The surface covered by this nanobody was a largely helical face of a barstar (barnase inhibitor) domain-containing protein from Azonexus hydrophilus, where acidic side chains lay beside a hydrophobic patch. All structures and binding outcomes described here came from computation, and none was measured.

Target sequence: MADITVDVKKCQKTTDLLHHLGEALNFPDWYGANFDALFDCLCEASEPSCILLSGLANFATRQPQDFAILLEVLHAACAARAEAEAPLTILIDTPAANVAPWPDA

Starting nanobody, numbered sequentially along its chain: QVQLVETGGGLVQAGGSLRLSCATSGFLSRAIKVGWYRQAPGKERELVASIIVRRLLNYADSVKGRFTISRDNAKNTISLEMNSLKPDDTAVYYCNIKTKDDPPKRNWGQGTQVTVSS

A model of the two together, with the target as the first chain:
Amino acid sequence: MADITVDVKKCQKTTDLLHHLGEALNFPDWYGANFDALFDCLCEASEPSCILLSGLANFATRQPQDFAILLEVLHAACAARAEAEAPLTILIDTPAANVAPWPDA
Amino acid sequence: QVQLVETGGGLVQAGGSLRLSCATSGFLSRAIKVGWYRQAPGKERELVASIIVRRLLNYADSVKGRFTISRDNAKNTISLEMNSLKPDDTAVYYCNIKTKDDPPKRNWGQGTQVTVSS
Repeated sequence: MADITVDVKKCQKTTDLLHHLGEALNFPDWYGANFDALFDCLCEASEPSCILLSGLANFATRQPQDFAILLEVLHAACAARAEAEAPLTILIDTPAANVAPWPDA
Repeated sequence: QVQLVETGGGLVQAGGSLRLSCATSGFLSRAIKVGWYRQAPGKERELVASIIVRRLLNYADSVKGRFTISRDNAKNTISLEMNSLKPDDTAVYYCNIKTKDDPPKRNWGQGTQVTVSS
């Protein structure tokens, strides 16, 4: 079960998705809503440790290159926290090779 | 602690080019992120370009197509090639790296001033 679910169904532009993630995950005020800052905030957070991103299909269709970048950032952040006391797990409802699959409830 | 020294800044006319260099004191091969950032007077420091996990390139929209970040692990050097410079690119430019075990605190160098005149 995820600690938090972030619904990004309505995020069509990359900046909309990045802002929504920052708000939903309670990122610090210095977060500038870019992939660089997203990586840093995910690496530095101690909570939540399990995040479900739902509704990524529309973003993936509209922003395929940025969707690939998003997946790489999420994977890299999870890898960076693999040895932490609270390892990061990110689940998505869109098939992807580099992130954990959607869990059955 | 990694020491960071930025060089290559200067005064250049609009449309010109500069190449910034960042010497790191070691361990560039262990970095999970490297980046160039800039800060204009009265503004927050902002991303210019970064490389995450050796290959993922990120650029600010305002510099995409004009700037290129690169790294040379053997020389412990990070570079930023800047072309088609605009007055809006005027700022102090900083490099930074992140390793897996770094605390959240950022370690910034002195930076290098880039000034673009019209």

At the start, binder I32, K33 and I52 gathered around target F39, while binder Y37 and S50 hydrogen-bonded to target D36. The binder's K33, R55, K98 and R106 supplied salt bridges.

The first mutant was K33R+S50D. Binder K33 had rested on target F39 and paired with D36 and D40, beside the hydrogen bond from binder S50. The mutations were predicted to impair binding, and no reliable bound arrangement emerged. An aspartate facing target D36 would plausibly be repelled, although the arginine may also have contributed.

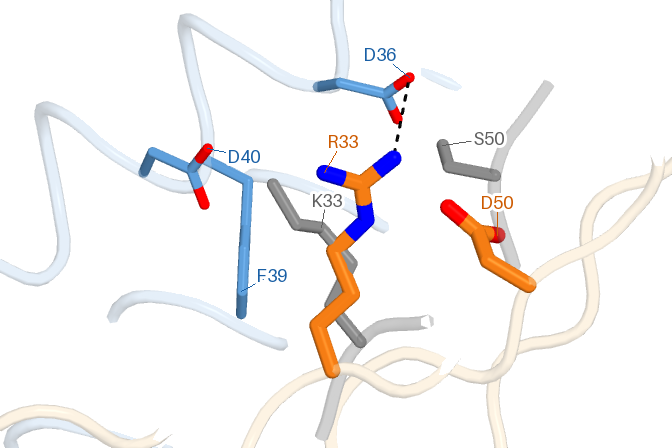
K33R+S50D is shown near target D36, F39 and D40, with old side chains gray, new ones orange and target residues blue. In every panel, a dashed line is a polar contact in that particular model; the text follows the consensus of the predictions, so the two can differ.

R106T removed a CDR3 arginine that had formed a salt bridge with target D40. Predicted binding was much stronger, and this mutant became the parent. The threonine only grazed target E44, but binder K98 now paired with target D40, binder N58 met target D36, and binder K100 hydrogen-bonded to the backbone of target A79. Removing the long side chain probably let its neighbours settle more favourably.

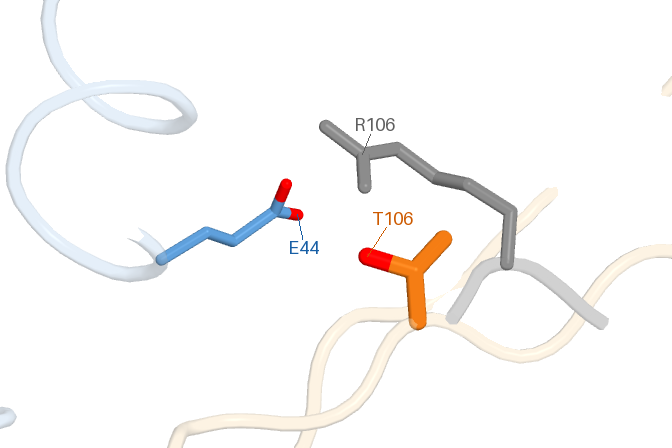
R106T is shown beside target E44, with the old binder laid onto the new pose.

In CDR2, I52F replaced an isoleucine that lay against target F39. The mutant was predicted to bind far more weakly than the parent and could not be placed with confidence. The space beside F39 may have been too tight for a second aromatic ring.

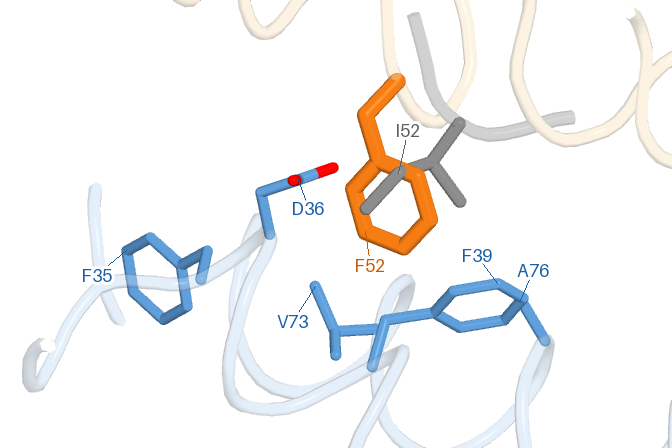
I52F is shown among target F35, D36, F39, V73 and A76.

K98R+P104G altered CDR3, where the lysine had touched target F39 and C43 and bridged to D40 and E44, and the proline had leaned on C43. Together they were predicted to improve binding, and both were carried forward. R98 kept both salt bridges and lay along target D40, C43 and E44, while G104 only brushed the surface. Binder P103 took over target A80 from binder K100, which also lost its backbone hydrogen bond, and binder K33 sat less closely against target D36. Either arginine's broader charged group or a more flexible loop could have been responsible.

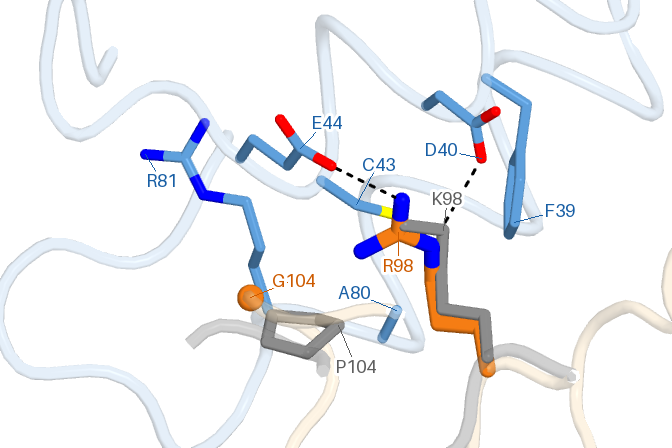
K98R+P104G is shown with target F39, D40, C43, E44, A80 and R81.

P103Y+G104A changed the proline resting on target A80 and the glycine skimming target C43 and E44. This was predicted to diminish binding sharply. Neither new residue held a lasting contact, and binder R98 fitted less snugly against target D40, although binder K33 regained its close contact with target D36. The loop's shape may have depended on the proline, the glycine or both.

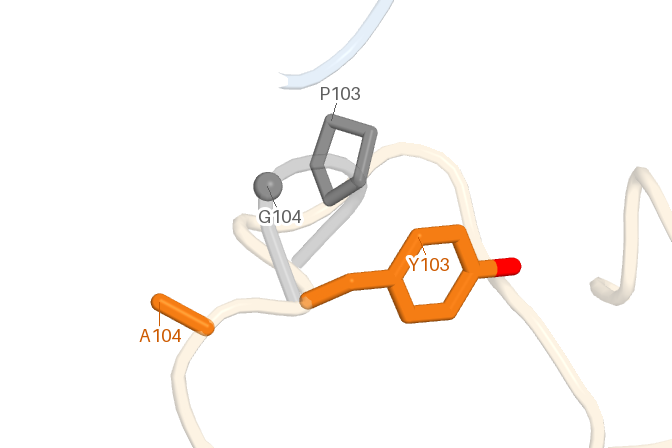
P103Y+G104A is shown with the old binder laid onto the new pose and no target residue near enough to draw.

Next came L56K+N58R in CDR2, where the leucine had touched target I69 and the asparagine target D36. Predicted binding was far weaker, with no dependable model of the complex. Two long, charged side chains probably suited this partly nonpolar edge poorly, despite the acids nearby.

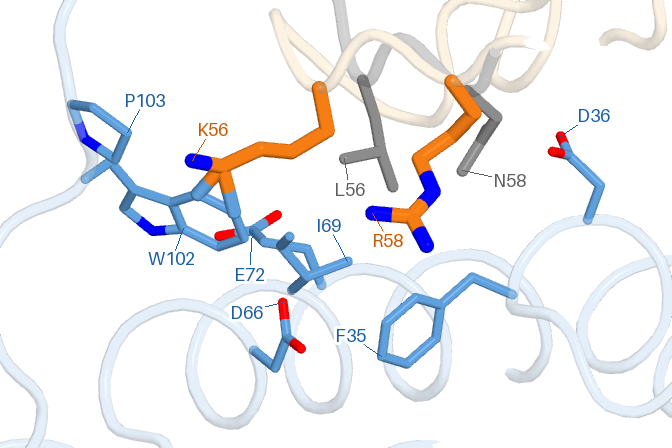
L56K+N58R is shown with target residues including F35, D36, I69 and E72.

I32W+K33G changed two CDR1 residues that sat on target F39, the lysine also pairing with target D36 and D40. The combination was predicted to weaken binding greatly, and no convincing placement remained. Glycine could not supply those salt bridges and tryptophan may have crowded F39, but the two effects were not separated.

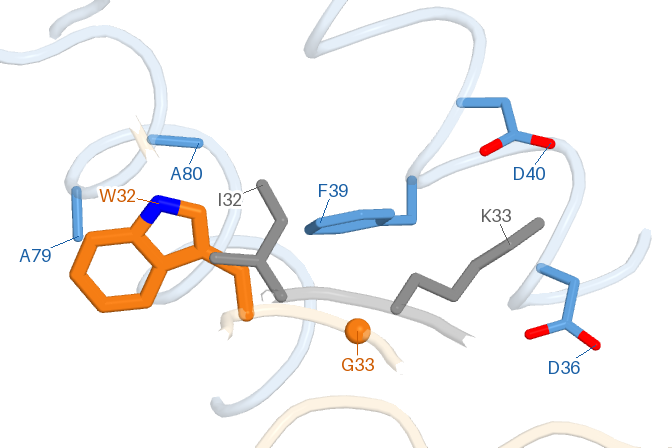
I32W+K33G is shown with target D36, F39, D40, A79 and A80.

R98N replaced the arginine that ran across target C43 and paired with D40 and E44. It was predicted to impair binding severely, leaving the nanobody's position uncertain. Since lysine and arginine had each reached both acids, the short, neutral asparagine probably lacked the necessary length and charge.

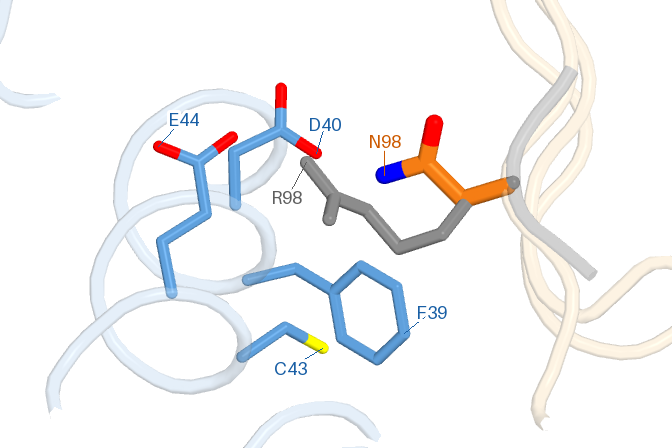
R98N is shown laid onto the parent's pose, near target F39, D40, C43 and E44.

N58L exchanged the CDR2 asparagine lying against target D36 for a leucine. This mutant was predicted to bind more tightly and became the parent. L58 retained the contact with D36 and also reached target F35, suggesting that a nonpolar side chain of similar size made better use of the aromatic surface.

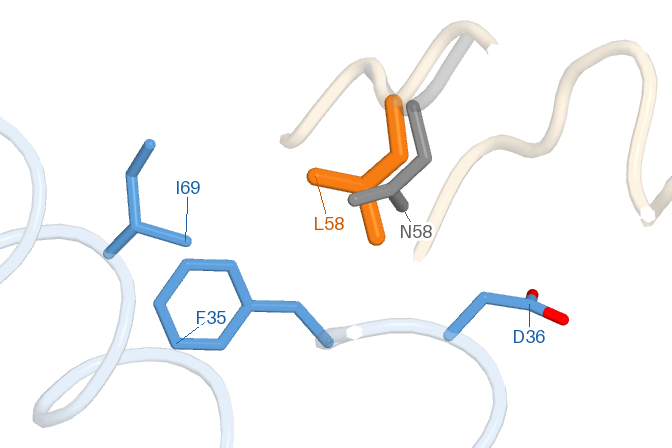
N58L is shown beside target F35, D36 and I69.

I32V trimmed a CDR1 side chain that by now touched both target F39 and A80. Predicted binding was essentially unchanged, and the parent was retained. Valine kept both contacts, and binder L56 additionally met target E72, so isoleucine's extra methyl group appeared dispensable.

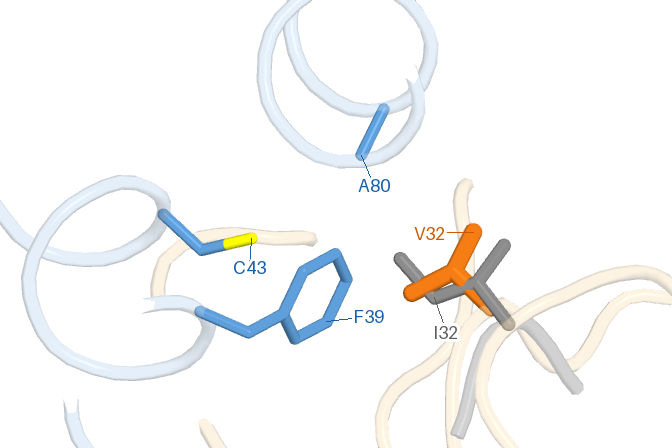
I32V is shown with target F39, C43 and A80.

G104E put an acid in place of the CDR3 glycine that skimmed target C43 and E44. It made little difference to predicted binding and was not kept. The glutamate's contact was just as faint, perhaps because it could turn toward solvent and avoid the target's negative charge.

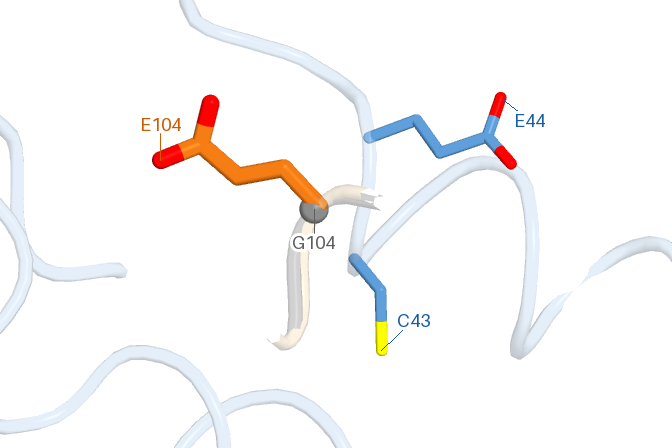
G104E is shown near target C43 and E44.

L58R replaced the leucine seated against target F35 and D36. The mutation was predicted to diminish binding greatly. Arginine only brushed target F35 and I69, and binder Y37 lost its close fit against target D36, though binder K33 gained one against target D40. Loss of the nonpolar contact was a likely cause, consistent with leucine's advantage over asparagine.

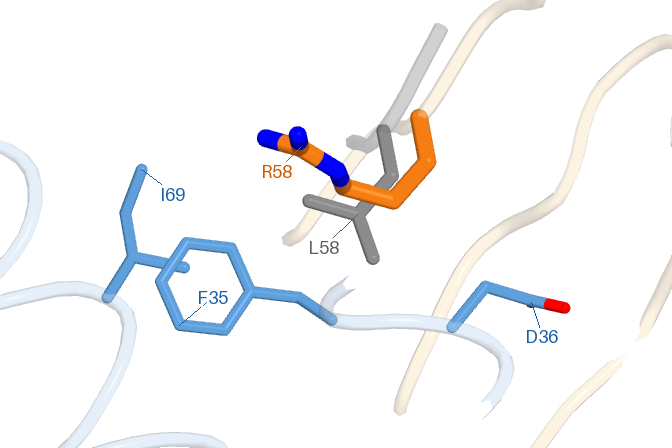
L58R is shown beside target F35, D36 and I69.

K100R+D101E involved two CDR3 residues with no persistent target contact in the parent. Predicted binding stayed about level, so the parent stood. R100 just reached target A79 and E101 remained unengaged, as might be expected of charge-preserving mutations at the rim.

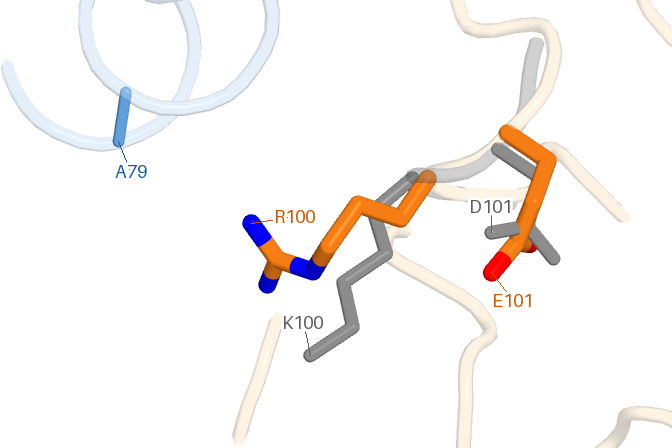
K100R+D101E is shown near target A79.

I52V shortened the CDR2 isoleucine resting on target F39. The mutant was predicted to bind about as well as the parent and was not adopted. Valine still met F39, so this position apparently tolerated a smaller branched side chain far more readily than the bulk of phenylalanine.

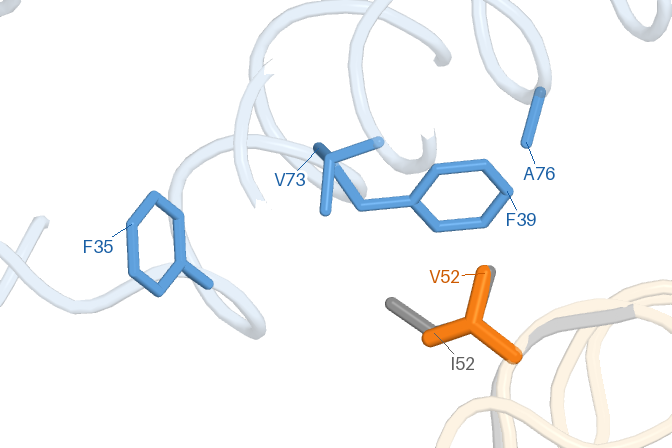
I52V is shown among target F35, F39, V73 and A76.

L56F introduced a ring where the CDR2 leucine touched target I69. Predicted binding was much weaker. Phenylalanine still lay against I69, and the contacts did not explain the loss.

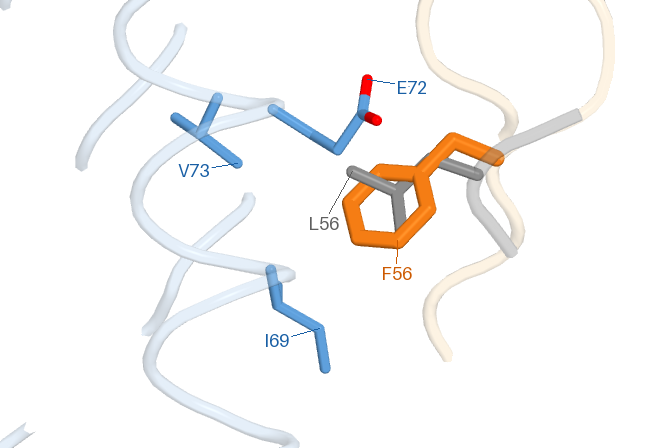
L56F is shown with target I69, E72 and V73.

I32V+K100R combined mutations of the isoleucine on target F39 and A80 and of the unengaged CDR3 lysine. They were predicted to leave binding much as it was, and neither was kept. V32 preserved both contacts while R100 only grazed target A80, in keeping with the earlier tolerance at these positions.

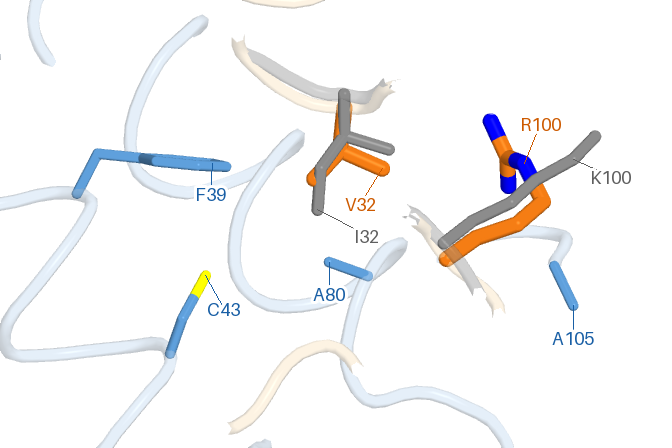
I32V+K100R is shown with target F39, C43, A80 and A105.

The best design overall carried N58L+K98R+P104G+R106T and was predicted to bind far more tightly than the starting nanobody.

Final sequence: QVQLVETGGGLVQAGGSLRLSCATSGFLSRAIKVGWYRQAPGKERELVASIIVRRLLLYADSVKGRFTISRDNAKNTISLEMNSLKPDDTAVYYCNIRTKDDPGKTNWGQGTQVTVSS

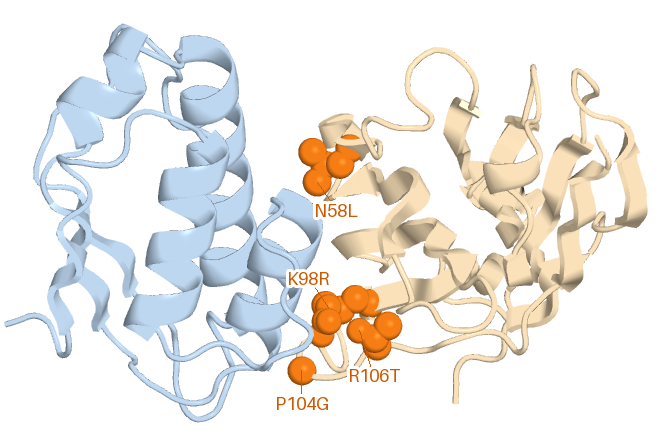
The whole final complex is shown with the target pale blue, the binder pale orange and side chains that differ from the start as orange spheres.

Against this target, the predictions favoured long, positive side chains placed directly at the acids: binder K33 at target D36 and D40, and binder R98 at target D40 and E44. Binder Y37 and S50 added hydrogen bonds to D36, although neither they nor K33 were tested alone. The hydrophobic patch was best matched by modest aliphatic residues, with isoleucine or valine at binder 32 and 52 around target F39, and leucines at binder 56 and 58 against target I69 and F35, respectively. In CDR3, the predictions preferred threonine to arginine at 106 and supported keeping P103 on target A80, followed by glycine or glutamate. They argued against phenylalanine at binder 52 or 56, a short neutral residue at 98 and, less certainly, an acid at 50. Positive charge was not a general advantage on this acidic surface, since arginine at binder 58 or 106 was predicted to weaken binding greatly.